# Reading the interface between a minibinder and gamma-glutamylcyclotransferase

The target is gamma-glutamylcyclotransferase from Clupeocephala, possibly just one domain of it: LSETGYFMYFAFGSNLLKERLQLKNPSAVFHCVGRLKGYALKFGLWGDYVDCRWHGGVATIEESPDEDVWGVVWKMGEDNLTSLDKQEEVDKGVYSPLEVKVETETGPIFCRTYKMNKFRPHLPSPQYKEVYFTSITVRNSLDISCQ

The starting design is a 94-residue minibinder: ESNREKVLRILREWLRKLNALIAFLKERLKTATGEKRSEVMEDYEQAKSSRDQLKEYIRRLENGEKIDPNESGVAALVLVMPILLAMGDALANQ

Predicted starting complex, target first:
């Protein structure tokens, strides 16, 4: 159990979408942005499964010593733990939960996150790659301006 | 091109694409049923929320405001936009 009946959840894929997450997990509250060191964001498919919603592979993380994953840290009521696991299809073995240390502006936060089992690499859409690159440019360009 | 002008150019292009996505999703809601309708509705609401946020940042930059890249609104927008626009491209190609 968390200190006050909450746990911290690190999202890096579709659960970055606030409305989608809160529909099934109404206690979810945005906490901050975080960086998970030692992992790389990868795209792929579980087993032989094909998910066409994203027109390509879906997001997961894979250990990679020289890389980071950016994402959002959500504060979640403990009563949403089962719901979140169900959303990640933990009972079907699609994703497995793990605990990770996420670096934030105010220090490290230990978070629950999810990693795909039976991962088979698959390219993300070209649109995702393009927008991802420009999002890095936006963040970096604002950082320079802010100084 | 200044860093502010570069960011505005990118955000305006994102806004154009996001407006197209919202219009597309609105049309899809007219015919979607069942579980599919719920998914389209979730995406539509998220896209509208992101558009409102994007317009506010464009306005702030046009007014010469300095924006902290670490504020929660910037973080949310920067992380969400690749997902939303990739989804829109996938839907438009079906």
């Amino acid at each position: 159990l968390s200190e006050t009946g909450y746990f911290m959840y690190f999202a890096f894929g579709s659960n970055l979408l606030k409305e989608r997450l809160q529909l099934k997990n109404p206690s979810a509250v945005f906490h901050c942005v975080g960086r998970l060191k030692g992992y790389a964001l990868k795209f792929g498919l579980w087993g032989d499964y094909v998910d066409c919603r994203w027109h390509g592979g879906v997001a997961t993380i894979e250990e990679s010593p020289d890389e980071d994953v950016w994402g959002v840290v959500w504060k979640m009521g403990e009563d949403n733990l089962t719901s979140l696991d169900k959303q990640e299809e933990v009972d079907k073995g699609v994703y497995s939960p793990l605990e990770v240390k996420v670096e934030t502006e105010t220090g490290p936060i230990f978070c629950r996150t999810y990693k795909m089992n039976k991962f088979r690499p698959h390219l993300p859409s070209p649109q995702y790659k393009e927008v991802y690159f420009t999002s890095i440019t936006v963040r970096n360009s604002l950082d320079i301006s802010c100084q | 091109e200044s860093n502010r002008e570069k960011v505005l150019r990118i955000l305006r292009e994102w806004l154009r694409k996001l407006n197209a996505l919202i219009a597309f999703l609105k049309e899809r809601l007219k015919t979607a049923t069942g579980e599919k309708r719920s998914e389209v509705m979730e995406d539509y609401e998220q896209a509208k929320s992101s558009r409102d946020q994007l317009k506010e940042y464009i306005r702030r930059l046009e007014n010469g405001e300095k924006i902290d890249p670490n504020e929660s609104g910037v973080a949310a927008l920067v992380l969400v936009m690749p997902i939303l626009l990739a989804m829109g491209d996938a839907l438009a190609n079906q």

The binder's helix 3 lies across a largely hydrophobic target surface that includes L16, L17, F30, W54 and Y128. Helix 1 follows the target helix bearing T134, V138 and L142, helix 2 passes target E19 and L23, and the loop before helix 3 reaches target C146.

All structures and binding effects here are computed, and none is measured. Each candidate mutates the binder and is compared with the baseline, the best design so far. Mutations carry forward only when a candidate becomes the baseline.

## Helix 3 and its neighbouring helices

Q: Binder V78, in helix 3, rests against target S135. What does V78L do?

A: Computed binding goes up, and this becomes the baseline. L78 reaches target V138 and R139, although helix 1 loses some contacts. The longer side chain probably fills the space against the target helix better.

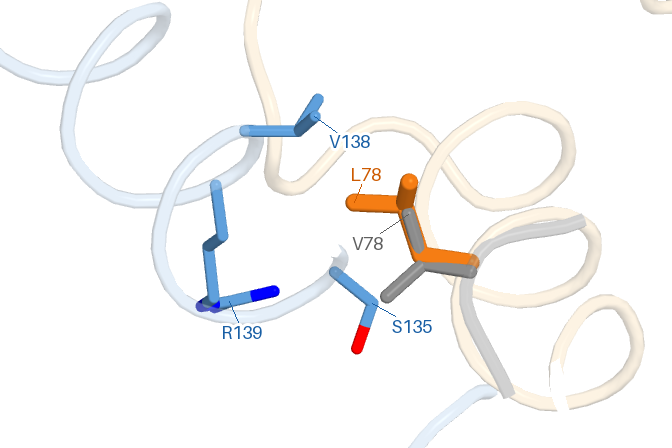
V78L beside target S135, V138 and R139, with the old side chain gray, the new one orange and target residues blue. Dashes in these pictures mark polar contacts in a single prediction; a bond that most other predictions lack is treated as absent in the text.

Q: Binder E45, in helix 2, has no consistent partner on the target. How does E45K fare?

A: Predicted binding is improved, and the mutation joins the baseline. K45 lies against target E19, where a positive side chain plausibly suits the acidic neighbour better.

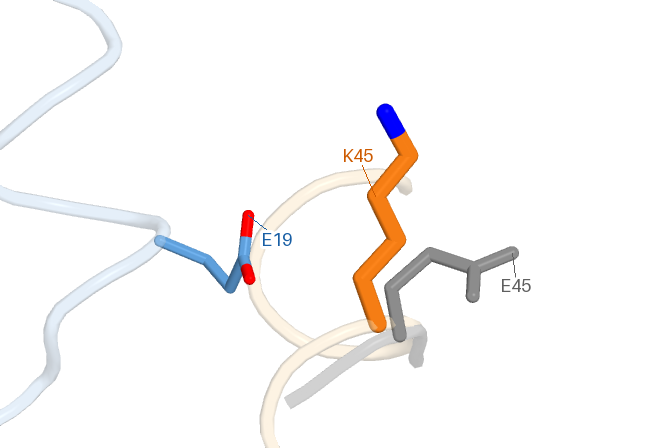
E45K with target E19.

Q: Binder L84, in helix 3, touches target L17. What follows from L84F?

A: Computed binding goes down. F84 still meets target L17, while binder K45 loses target E19. The ring may disturb nearby packing without finding a new partner.

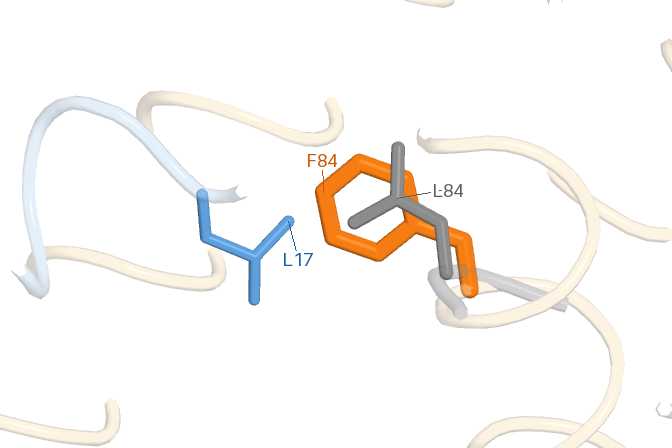
L84F with target L17.

Q: Binder P82, in helix 3, sits among target Y128, V131 and Y132. What about P82Y?

A: This is a far poorer predicted binder. The binder shifts position, and Y82 meets target G13, S14, F43 and A59 instead. Tyrosine seems too large for the space proline occupies.

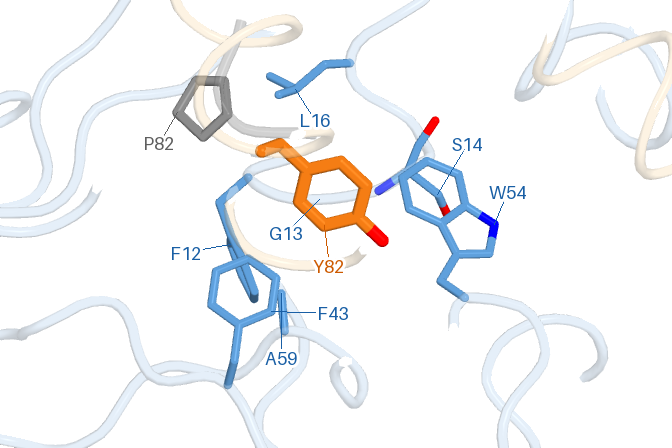
P82Y among target residues including G13, S14, F43 and A59.

Q: Binder I10, in helix 1, contacts target T134 and V138. How does I10W compare?

A: Predicted binding is reduced. W10 adds target T137, but binder N3 and V7 lose target S141 and L142, respectively. Its bulk may prop the start of helix 1 away.

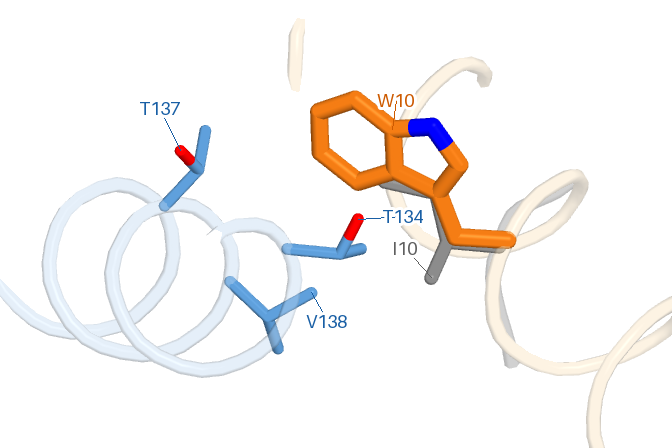
I10W with target T134, T137 and V138.

Q: Binder I83, in helix 3, nestles against target L16, L17 and W54. What happens with I83R?

A: Computed binding goes down sharply. R83 touches target S14 and W54, leaves both leucines and approaches target R20 and R53. Lost hydrophobic packing and repulsion between positive charges are both likely causes.

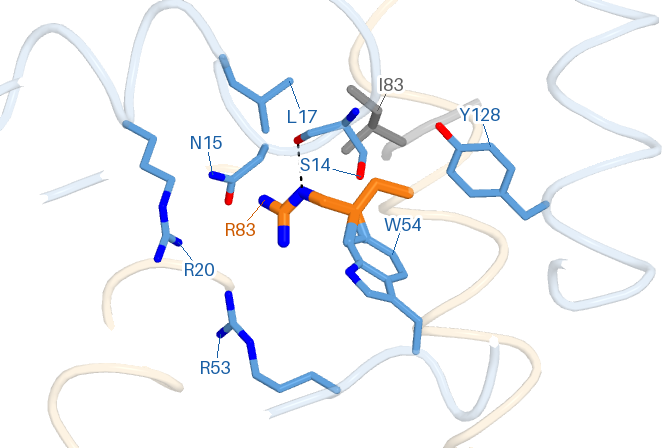
I83R among target residues including S14, L17, R20, R53 and W54.

Q: Binder W14, in helix 1, spans target V131, T134, S135 and V138, while binder L84 meets target L17. What does W14Q+L84I do?

A: Predicted binding is greatly reduced. The binder can no longer be placed reliably, so its new contacts are unknown. Losing tryptophan's broad surface is a plausible cause, but neither mutation is tested alone.

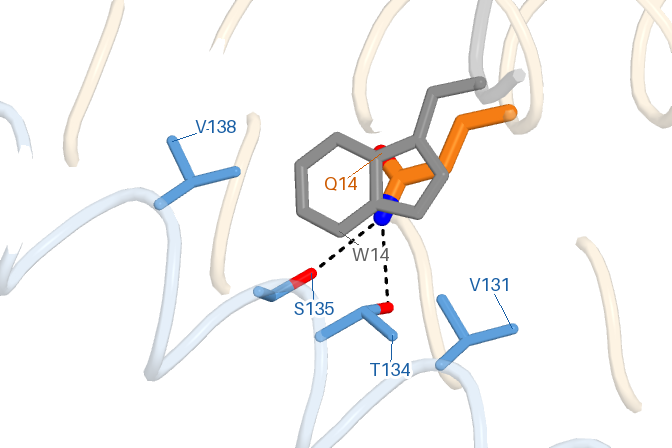
W14Q with target V131, T134, S135 and V138.

## Helix 2, the loop and the start of helix 3

Q: Binder E42, in helix 2, lies against target E19 and L23, with the two glutamates close together. What is the effect of E42A?

A: It is predicted to be helpful and enters the baseline. A42 still touches target E19, and binder M87 picks up target R53. Removing a negative charge probably relieves repulsion, which agrees with the E45K result.

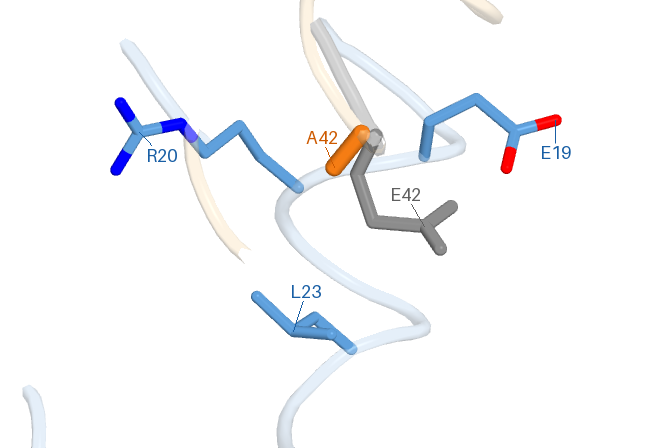
E42A with target E19, R20 and L23.

Q: Binder I67, in the loop, leans on target L142. How does I67A fare?

A: Predicted binding is essentially unchanged, so the baseline keeps I67. A67 only grazes target L142, but binder L61 now contacts that leucine and may compensate.

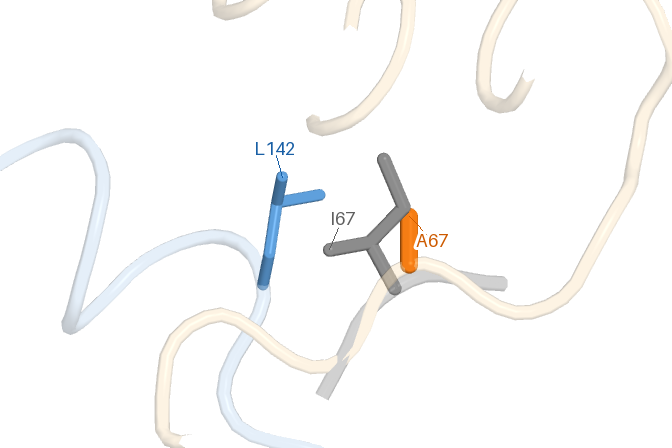
I67A with target L142.

Q: Early in helix 3, binder V74 just brushes target L142, and binder A76 touches target F30. What comes of V74I+A76Y?

A: The candidate is a better predicted binder and becomes the baseline. I74 settles against target L142. Y76 contacts target F30 and V72 and hydrogen-bonds to the backbone of target L16 and K18. Fuller packing and an anchored hydroxyl could both contribute, but their shares cannot be separated.

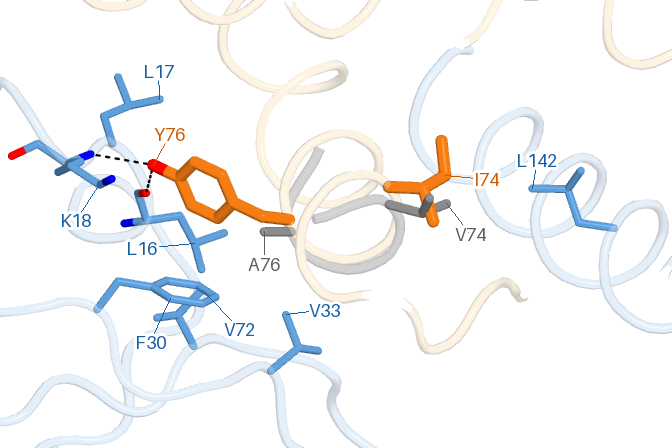
V74I+A76Y among target residues including L16, K18, F30, V72 and L142.

## The edges of the interface

Q: Binder A90, late in helix 3, touches target H55. What does A90N do?

A: It is predicted to be harmless, with no clear gain, and the baseline stays. N90 contacts target W54 instead, perhaps an even trade.

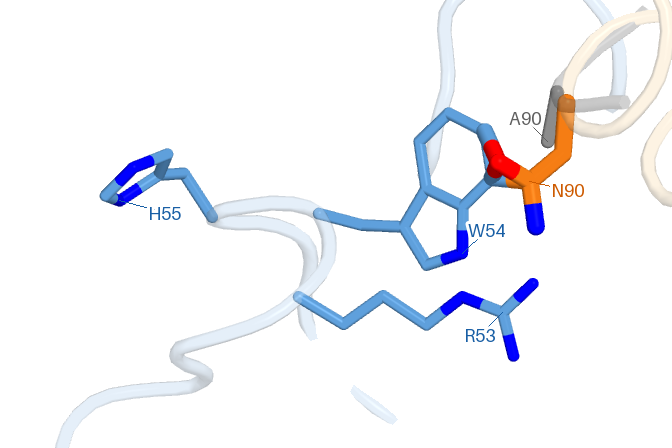
A90N with target R53, W54 and H55.

Q: Binder E35, in helix 2, forms a salt bridge with target K24. What happens when E35K reverses its charge?

A: Computed binding stays about level, and the baseline keeps E35. K35 now places a positive charge near target K24. The pair probably matters little, perhaps because water screens the charges.

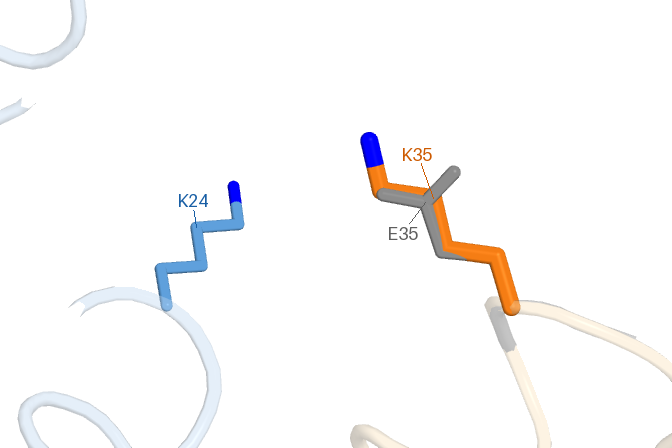
E35K with target K24.

Q: Binder A90 still rests against target H55. How does A90H compare?

A: Predicted binding is about unchanged, and A90 remains. H90 keeps the contact and adds a hydrogen bond to target H55, which may only replace bonds otherwise made with water.

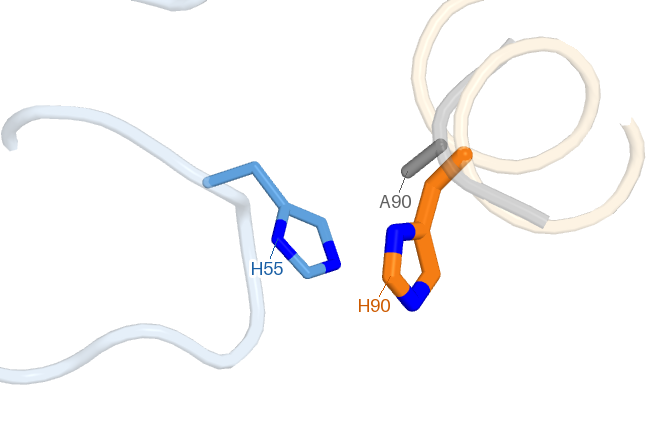
A90H with target H55.

## Along the target from Y128 to C146

Q: In helix 1, binder K6 skims target T137 and S141, while binder V7 contacts target V138 and L142. What follows from K6R+V7K?

A: The pair is predicted to be harmful. R6 finds no lasting partner, and K7 keeps target V138 but loses L142. Lysine's charge may suit this hydrophobic patch poorly, though K6R could also contribute.

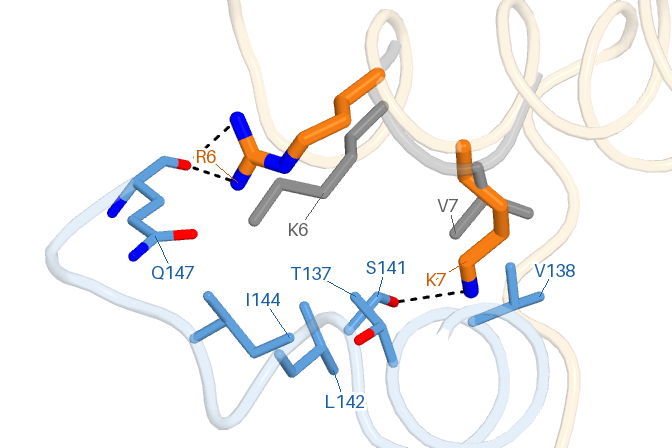
K6R+V7K among target residues including T137, V138, S141 and L142.

Q: Binder K66, in the loop, makes only glancing contact with target S145. What about K66Y?

A: Computed binding hardly moves, and the mutation is not kept. Y66 rests on target I144, a contact perhaps too peripheral to matter.

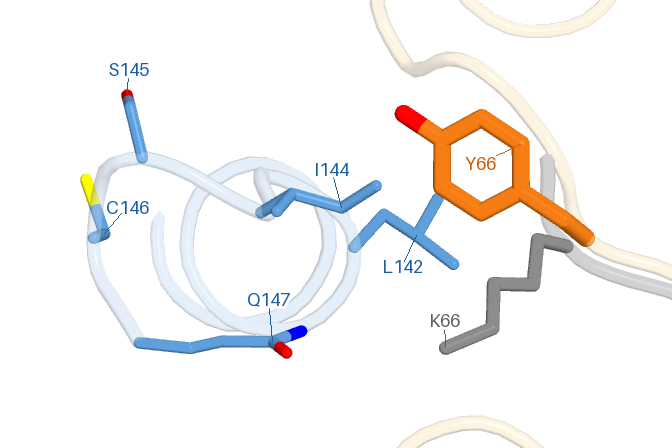
K66Y among target residues including I144 and S145.

Q: Binder V7 meets target V138 and L142, and binder M81, in helix 3, lightly touches target V131. How does V7H+M81I fare?

A: Computed binding goes down. Both positions keep their partners, while binder N3 loses target S141 and binder L78 loses target S135. A larger, more polar residue at position 7 may again fit poorly, but M81I cannot be ruled out.

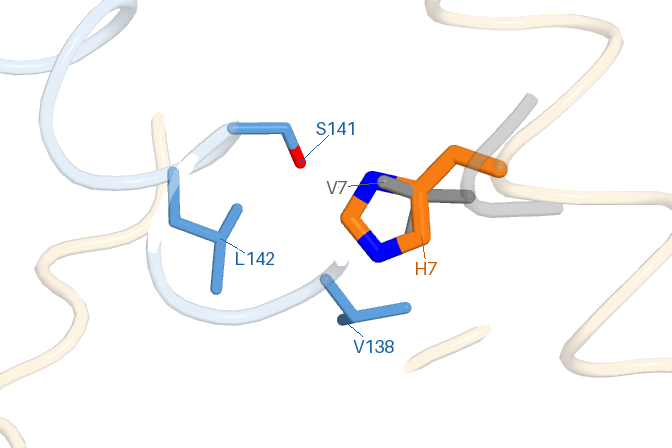
V7H with target V138, S141 and L142.

Q: Binder D68, in the loop, touches target C146. What is the effect of D68P?

A: Predicted binding is roughly unchanged, so D68 stays. P68 also contacts target C146, suggesting that this spot does not need a charge.

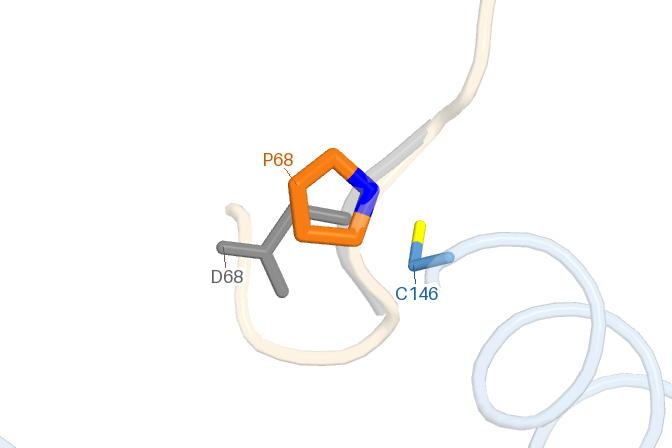
D68P with target C146.

Q: Binder P82 lies among target Y128, V131 and Y132. What does P82K do?

A: It is predicted to be very harmful. K82 keeps target V131 and Y132 but loses Y128, and binder L78 and V80 also shed contacts. Together with P82Y, this suggests a site suited to a compact, nonpolar residue.

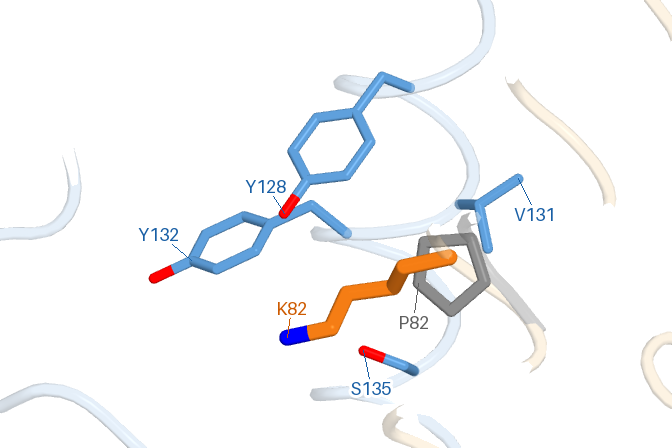
P82K with target Y128, V131, Y132 and S135.

## The whole interface

The best design carries E42A+E45K+V74I+A76Y+V78L and is a far better predicted binder than the start, with a confidently modelled interface: ESNREKVLRILREWLRKLNALIAFLKERLKTATGEKRSEVMADYKQAKSSRDQLKEYIRRLENGEKIDPNESGIAYLLLVMPILLAMGDALANQ

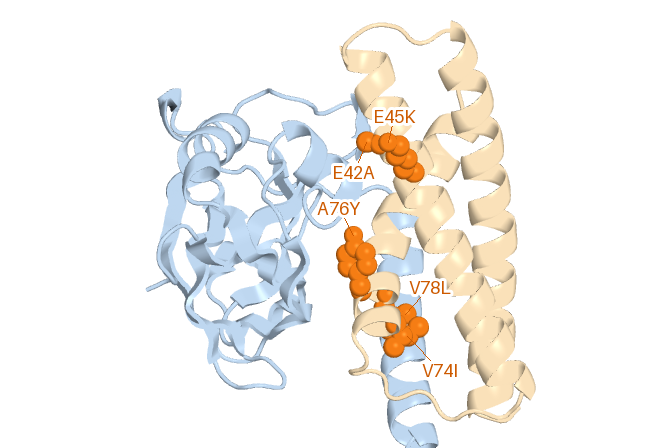
The final complex, with the target pale blue, the binder pale orange and side chains that differ from the start as orange spheres.

The predictions favor a closely fitted hydrophobic face on binder helix 3: leucine at 78 against target V138 and R139, compact proline at 82 between the target tyrosines, isoleucine at 83 against target L16, L17 and W54, and leucine over phenylalanine at 84. Isoleucine at 74 and tyrosine at 76 are favored as a pair, adding packing and hydrogen bonds to the target backbone.

On binder helix 1, they favor keeping V7, I10 and W14 along the target helix, although the evidence for positions 7 and 14 comes only from paired mutations. On helix 2, they favor replacing the acidic residues near target E19, with alanine at 42 and lysine at 45. Binder positions 35, 66, 67, 68 and 90 tolerate the substitutions tried, even when a salt bridge disappears or a hydrogen bond forms.

The changes to avoid, by these predictions, are large aromatic rings at binder positions 10, 82 and 84, long positive side chains at 82 and 83, and probably larger polar residues at 7.